Biochemist: The target is coproheme decarboxylase from the Terrabacteria group: MAEQAAPSLEGWFCLHLFWKIDWAKWRRVPQGERRESLDEFKALAAQLDEVQSQGKGSHYWCQVNGQKADLGLMVLRESLDQLQEVETSLEKLRISDYLEPTISYVSVTEVGLYSGEPTTDRGWSYVNASLHPKTPDKPYICFYPMSKTRVPGANWYTLPYDQRKAYMHDHGKIGRSYAGKVSIILTGSIGLDDYEWGVTLFADDPVQFKKIVTEMRYIEASSIYGEFPYFLVGTHTDPERIDRLLTDQMGQ

The starting minibinder is: MMGNPFEYDLTGASPENRRRFEEAAEAVARALEPGDIHPREFERALAHLYRIAEEIEEETGRDVFPN

Co-folded model of the target and the binder:
């Protein structure tokens, strides 16, 4: 008999977008055109703030460390159509001529129900908040996709339900020990992107990213069955800081 | 996944630790109420709840969050 998937609940759709800045092209832009391009960008960014203030989505801007990307945006919305509108609006900005796409990821917030649905109104309130999150007020972000293996001898999807539940219980214990240190938004991406989950971590101290992923790596759900294709780590930013990044010390 | 903080089992907990846990759970619930949610207040309340849960697990030898 084929094994059964755990039931799950889904909430907001999620889009991670990452870019490299084309500094060579940007350096050649006259100061007046730079100003107009950045004012246009800031007007769009203010619309994201407005949607978030209405409780209809959330977002997080970051600067990425390393050379896989320079800037990033995580956006949550009620629908793929609304995410497409955000993408198209960004692509129509003049600044987009100078932002090369590098990595993107499409997913949806997810709460797994290995142990059934909540039994109390407070339990449902927590699930609803998890499915419709405000992005955490923390200065560091780490994003990574993840999949479970399907190779002979290590196929997650052929494990008995109760064994998968037990592995996830151990995962949960470690997650709880990082409460207050690491905030987590979990998204599912099977059928939406090339990997199976998107994990977004937030912290005041980025050493916590190393610590939590290290501990998780020794749990069988990750050590036997986990695949982690890449990591992106960065710092929170905002439209004013992006403006300064692109204008300070540029000459002219 | 961390599980649901409102789906717990306090079997064997002392009356004092049960009260402490239930007060911490109230703080988490208040931090989740619409119109006044502050992410840092919610995270502090949740961290406090999980610390009390660990003390209860040491006391009883049982998981507070068995599911």
């Amino acid at each position: 008999m084929a094994e059964q998937a755990a039931p799950s609940l889904e909430g907001w759709f999620c889009l991670h977008l990452f870019w490299k800045i084309d500094w060579a092209k940007w350096r050649r832009v006259p100061q007046g055109e730079r100003r107009e391009s950045l004012d246009e960008f800031k007007a769009l960014a203010a619309q994201l703030d407005e949607v978030q203030s209405q409780g209809k989505g959330s977002h997080y801007w970051c600067q990425v460390n390393g050379q896989k990307a320079d800037l990033g945006l995580m956006v949550l919305r009620e629908s793929l159509d609304q995410l497409q509108e955000v993408e198209t609006s960004l692509e129509k900005l003049r600044i987009s001529d100078y932002l090369e796409p590098t990595i993107s990821y499409v997913s949806v917030t997810e709460v797994g129900l290995y142990s059934g649905e909540p039994t109390t109104d407070r339990g449902w309130s927590y699930v609803n908040a998890s499915l419709h999150p405000k992005t955490p007020d923390k200065p560091y972000i780490c994003f990574y996709p993840m999949s479970k293996t399907r190779v002979p001898g290590a196929n997650w999807y052929t494990l008995p339900y109760d064994q998968r539940k037990a592995y996830m219980h151990d995962h949960g214990k470690i997650g709880r020990s990082y409460a207050g240190k690491v905030s987590i938004i979990l998204t599912g991406s099977i059928g939406l992107d090339d990997y199976e989950w998107g994990v977004t971590l937030f912290a005041d101290d980025p050493v916590q990213f190393k610590k939590i992923v290290t501990e998780m790596r020794y749990i069988e759900a990750s050590s036997i069955y986990g695949e982690f294709p890449y990591f992106l780590v960065g710092t929170h930013t905002d439209p004013e800081r992006i403006d300064r990044l692109l204008t300070d010390q540029m000459g002219q | 996944m961390m599980g649901n903080p409102f789906e717990y089992d306090l079997t064997g907990a002392s009356p004092e630790n049960r009260r402490r846990f239930e007060e911490a759970a109230e703080a988490v619930a208040r931090a989740l109420e619409p119109g006044d949610i502050h992410p840092r207040e919610f995270e502090r309340a949740l961290a406090h709840l999980y610390r009390i849960a660990e003390e209860i697990e040491e006391e009883t030898g049982r998981d507070v969050f068995p599911n």

Structural biologist: All structures and binding outcomes here are predictions from a modelled interface, not measurements.

Biochemist: What happens with E to R at position 7 and I to T at position 37 of the binder?

Structural biologist: The variant ranks about level with the start, which stays in place. Loop residue E7 lies against target P118 and T119 and hydrogen-bonds to T119. Arginine instead reaches target S115 and the backbone of E117, so one set of contacts may compensate for the other. Either residue at 37 only grazes target K134.

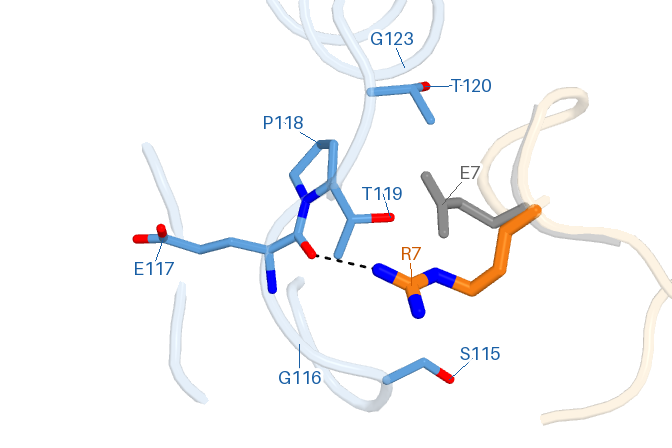
E to R at position 7, with the old side chain gray, the new one orange, and target residues including S115, E117, P118 and T119 blue. The close-ups each come from a single predicted structure, whose polar contacts are dashed; only those that persist from model to model count as bonds in the text.

Biochemist: What about E to P at position 7 with F to L at position 65?

Structural biologist: That scores far below the start. Proline loses all of E7's contacts, while L65 still rests on target R176. Binder M2 also lets go of R176. The lost loop contacts are a plausible cause, but the two mutations can't be separated.

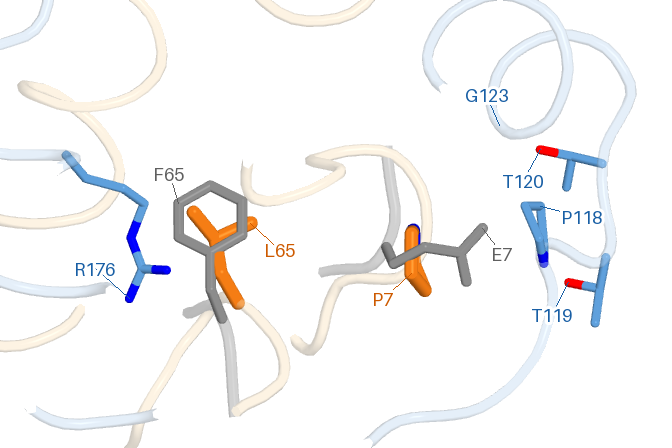
E to P at position 7 and F to L at position 65, with target P118, T119 and R176.

Biochemist: And D to N at position 63?

Structural biologist: It is predicted to impair binding greatly. Binder D63, in a loop, forms a hydrogen bond with target H169 and a salt bridge with K173. Asparagine holds neither, and the binder shifts on the target. Since the side chains are similar in size, the negative charge probably matters.

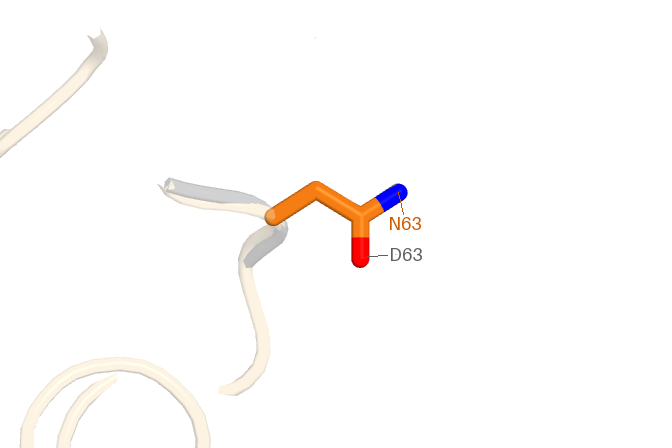
D to N at position 63, with the old binder laid onto the new pose and no target residue near enough to draw.

Biochemist: How does E to K at position 43 fare?

Structural biologist: It ranks far worse than the start. E43, on the binder's second helix, hydrogen-bonds to target S183, which lysine hardly touches. Nearby, binder R40 loses its hold on target D137. Reversing the charge seems to unsettle this polar patch.

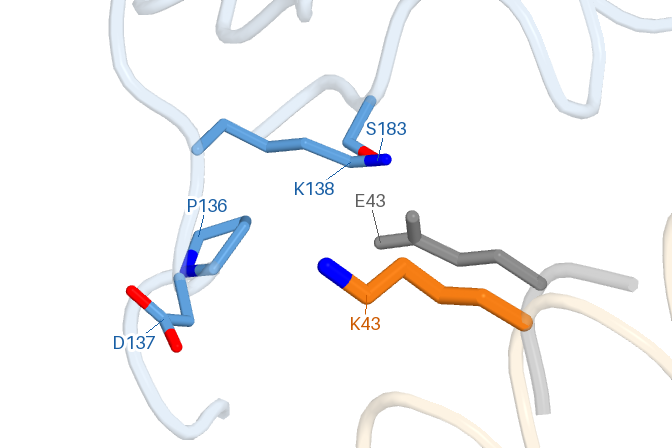
E to K at position 43, with target P136, D137, K138 and S183.

Biochemist: What comes of F to W at position 6 plus R to L at position 40?

Structural biologist: The pair scores far below the start. Tryptophan keeps this loop position against target R122, G123 and Y126. Leucine, being uncharged, cannot replace R40's salt bridges to target D137 and D204, and finds no lasting contact. The cost could come from that loss, the bulkier ring, or both.

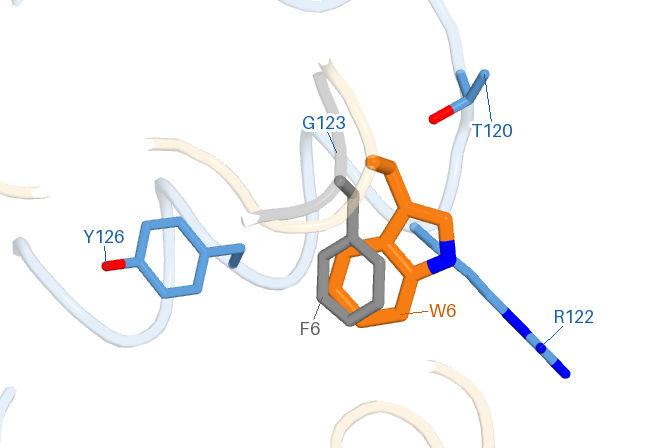
F to W at position 6, with target T120, R122, G123 and Y126.

Biochemist: What does P to Y at position 5 do?

Structural biologist: It is predicted to impair binding severely. Proline sits against target Y126, whereas tyrosine only brushes it, and binder M2 comes away from target G175 and R176. Proline's rigid ring may hold the N-terminal loop in a shape that serves both patches.

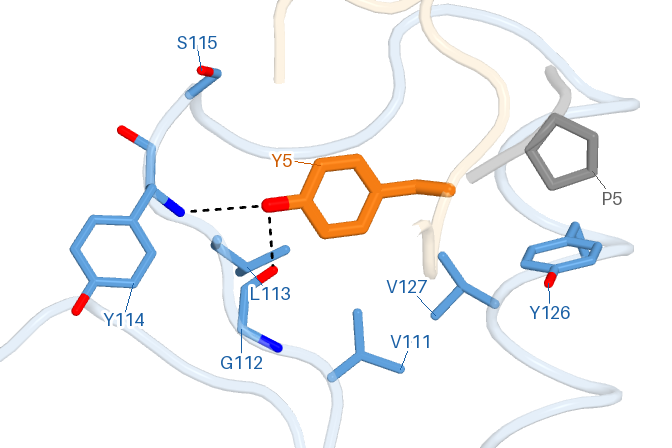
P to Y at position 5, with the old binder laid onto the new pose and target residues including Y114, S115, Y126 and V127.

Biochemist: And P to Y at position 39?

Structural biologist: This ranks better than the start and becomes the best design so far. Proline only grazes target D137, and tyrosine has no stable contact. Elsewhere, binder L32, D36 and I37 gain contacts with target S125, K134 and Y126, respectively, although binder R40 loses its salt bridge to D137. Removing proline may let this loop settle closer to the target.

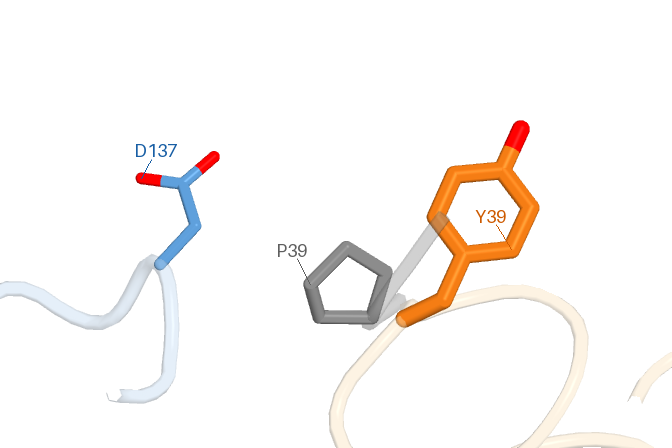
P to Y at position 39, with target D137.

Biochemist: On that design, what about Y to S at position 39 with A to G at position 53?

Structural biologist: It scores above the Y39 design, so both mutations carry forward into the best design so far. Neither position has a steady target contact before or after, though binder L46 now meets target A179. The tyrosine ring appears dispensable, but the contacts don't show which mutation helps, or how.

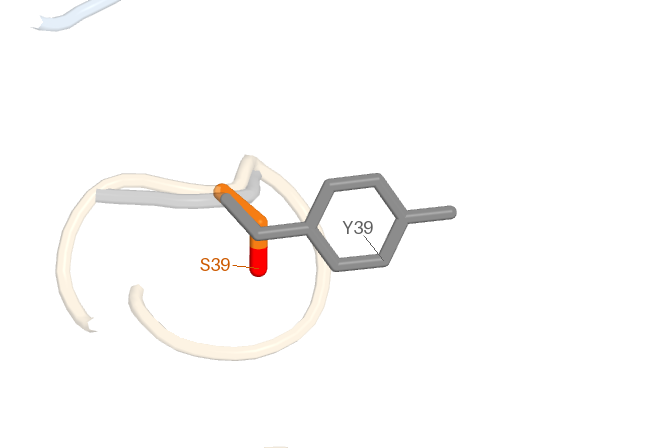
Y to S at position 39, with no target residue near enough to draw.

Biochemist: How does R to N at position 40 compare?

Structural biologist: It ranks about even with the best design so far and isn't kept. Here R40 bonds to target D204 and the backbone of D137, but sits near the positive target K138. Asparagine gives up those bonds and hydrogen-bonds to K138. That bond and relief from charge repulsion may offset the loss.

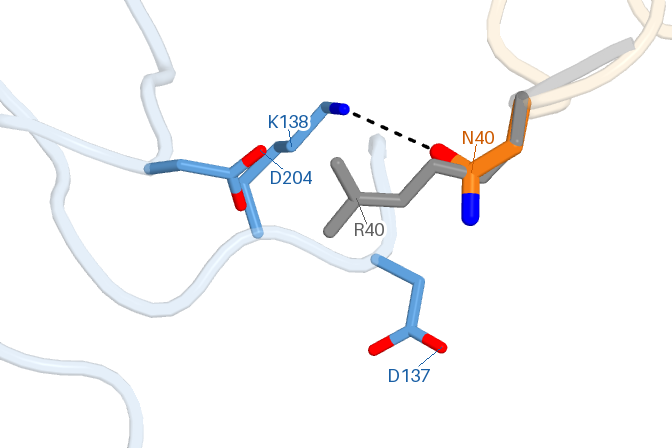
R to N at position 40, with target D137, K138 and D204.

Biochemist: What about E to Q at position 26 together with F to D at position 65?

Structural biologist: That scores below the best design so far. On the binder's first helix, neutral glutamine loses the salt bridge to target R122. At loop position 65, aspartate touches target H169 but loses the backbone hydrogen bond to it, along with the ring's contact with target R176. Either mutation could be responsible.

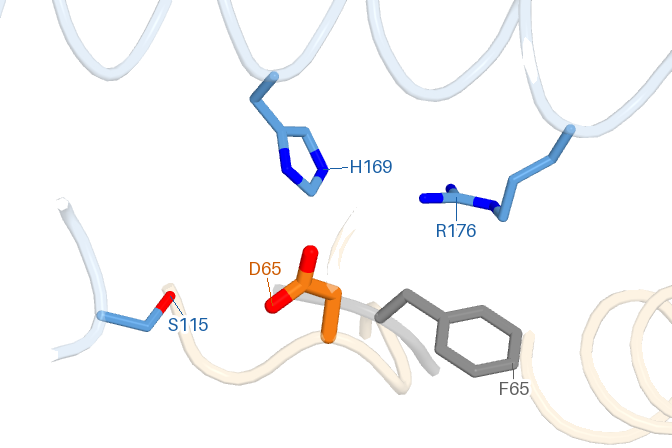
F to D at position 65, with target S115, H169 and R176.

Biochemist: And F to M at position 42 with Y to F at position 50?

Structural biologist: Predicted binding is essentially unchanged, and neither is adopted. On the binder's second helix, M42 still meets target Y126, and F50 still lies against target R176 and A179. This suggests that nonpolar contact counts for more than the ring at 42 or the hydroxyl at 50.

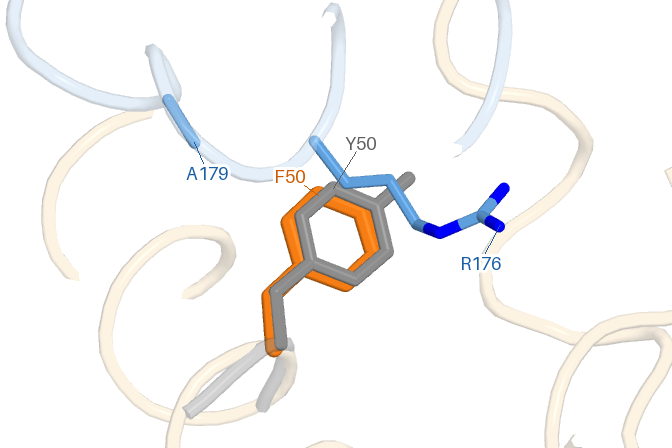
Y to F at position 50, with target R176 and A179.

Biochemist: What happens with F to Y at position 6?

Structural biologist: The variant ranks worse than the best design so far. Phenylalanine nestles against target R122, G123 and Y126, while tyrosine keeps only the first two. The added hydroxyl may fit poorly and pull the ring away from Y126.

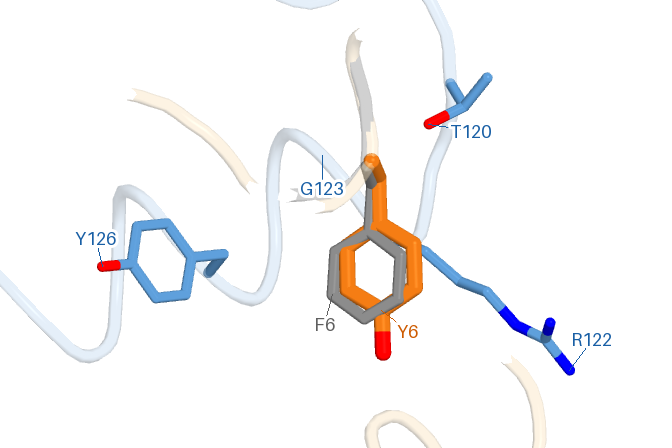
F to Y at position 6, with target T120, R122, G123 and Y126.

Biochemist: How about P to G at position 5?

Structural biologist: It is predicted to impair binding. Contact with target Y126 nearly disappears, binder N4 loses its hydrogen bond to target G123, and binder M2 no longer packs against target G175 and R176. Both glycine and tyrosine loosen this loop's grip, which supports a shaping role for proline.

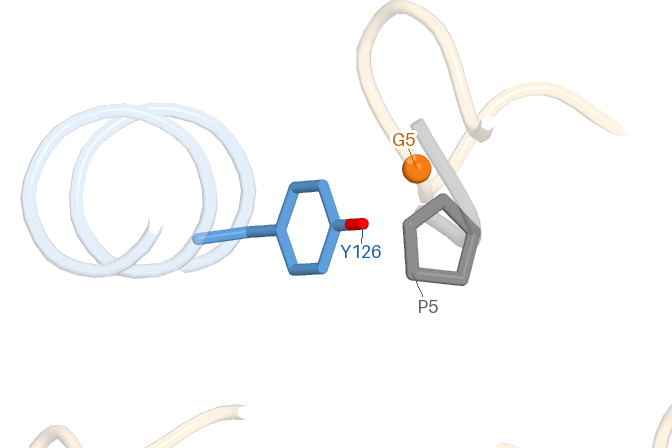
P to G at position 5, with target Y126.

Biochemist: What does E to D at position 26 give?

Structural biologist: It scores on a par with the best design so far, so E26 stays. The shorter acid still forms the salt bridge with target R122, suggesting that either length will do.

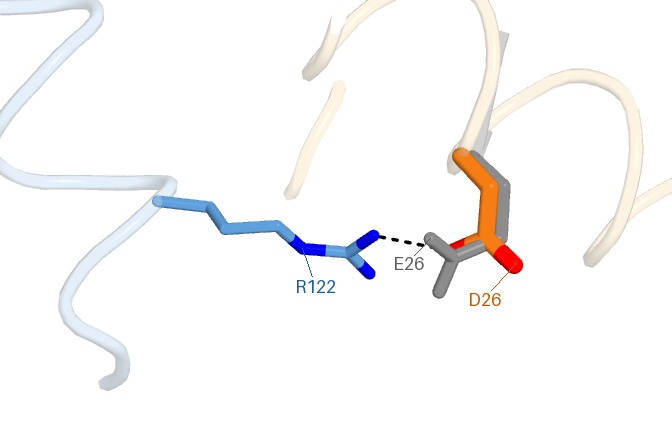
E to D at position 26, with target R122.

Biochemist: And F to Y at position 42?

Structural biologist: The ranking hardly moves, and F42 stays. Tyrosine largely loses phenylalanine's contact with target Y126, but the backbone of binder G3 gains a hydrogen bond to that residue, which may compensate.

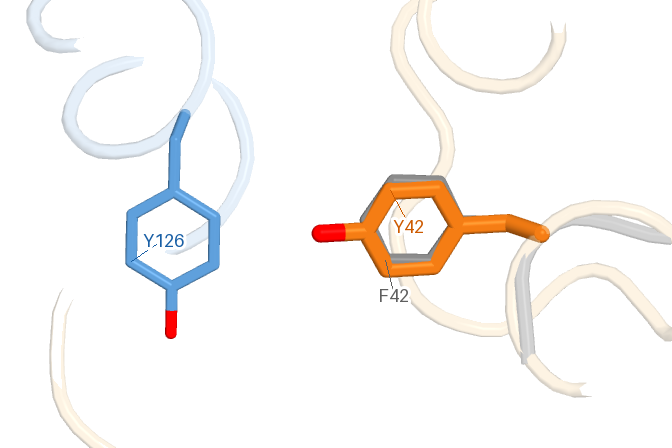
F to Y at position 42, with target Y126.

Biochemist: What about L to R at position 32?

Structural biologist: That ranks worse than the best design so far. Leucine, on the first helix, fits against target S125 and Y126, while arginine finds no steady partner. Binder H38 also loses contact with target I185. A long, charged side chain seems ill suited to this spot beside an aromatic ring.

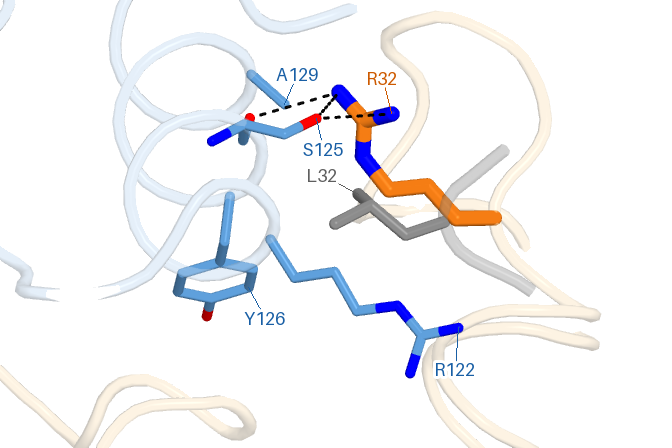
L to R at position 32, with target R122, S125, Y126 and A129.

Biochemist: How does D to N at position 36 fare?

Structural biologist: It scores about the same as the best design so far and isn't carried forward. Both side chains rest against target K134, so this loop contact apparently doesn't need a negative charge.

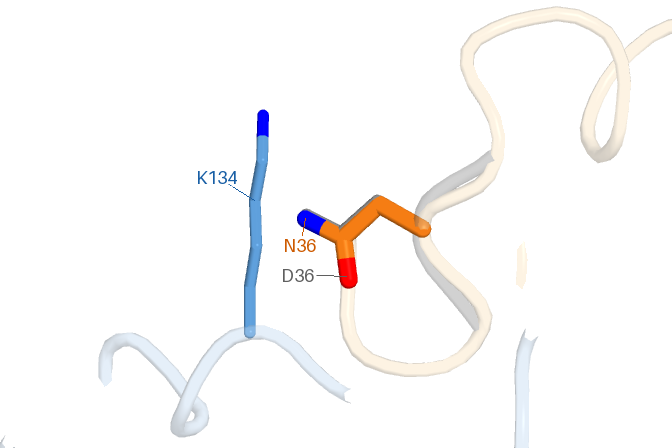
D to N at position 36, with target K134.

Biochemist: And D to E at position 36?

Structural biologist: Predicted binding stays about level, so D36 remains. The longer glutamate keeps the contact with target K134 and adds a salt bridge to it. Such a bridge may earn little once the cost of shedding water and ordering flexible side chains is paid.

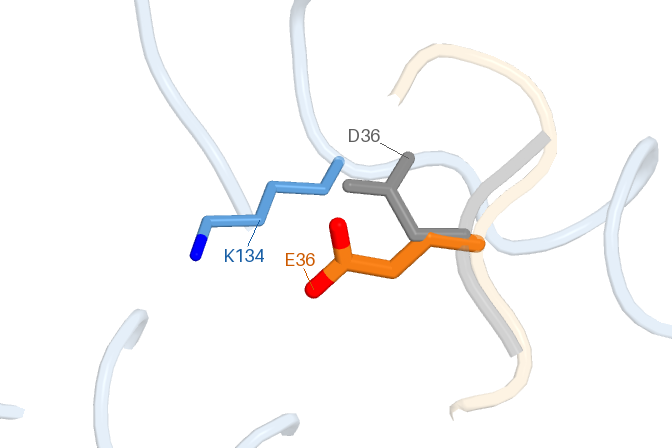
D to E at position 36, with target K134.

Biochemist: Which design is best overall?

Structural biologist: The one with P to S at position 39 and A to G at position 53. It ranks far better than the start, and its interface is predicted with confidence: MMGNPFEYDLTGASPENRRRFEEAAEAVARALEPGDIHSREFERALAHLYRIGEEIEEETGRDVFPN

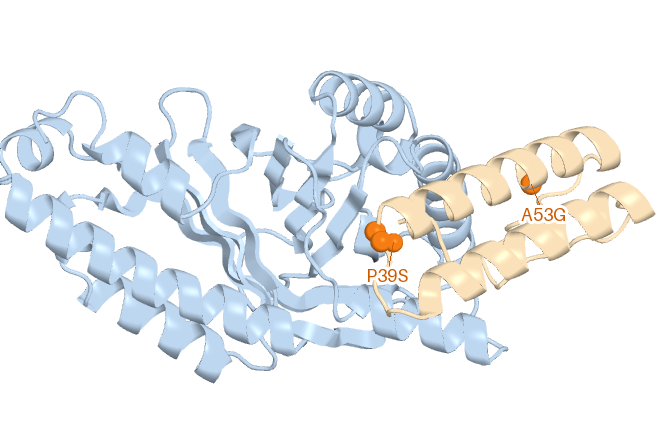
The whole final complex, with the target pale blue, the binder pale orange, and side chains that differ from the start as orange spheres.

Biochemist: So what does this target want from a binder?

Structural biologist: The predictions favor nonpolar side chains around target Y126, supplied by binder P5, F6, L32, I37 and F42. They prefer proline at 5, phenylalanine at 6 and leucine at 32, while 42 is more tolerant. A second patch, around target R176 and A179, is covered by binder M2, L46, A47, Y50 and F65, where mostly nonpolar surface appears suitable.

Among the binder's polar positions, they favor aspartate at 63, near target H169, and glutamate at 43, facing target S183 and K138. Either acid at 26 pairs with target R122, and 36 and 40 both accept asparagine. They also favor replacing proline at 39, even though its replacements make no steady contact.

The single mutations to avoid, by these predictions, are tyrosine or glycine at 5, tyrosine at 6, arginine at 32, lysine at 43 and asparagine at 63. Replacing F65 also calls for caution, although both variants that do so carry a second mutation.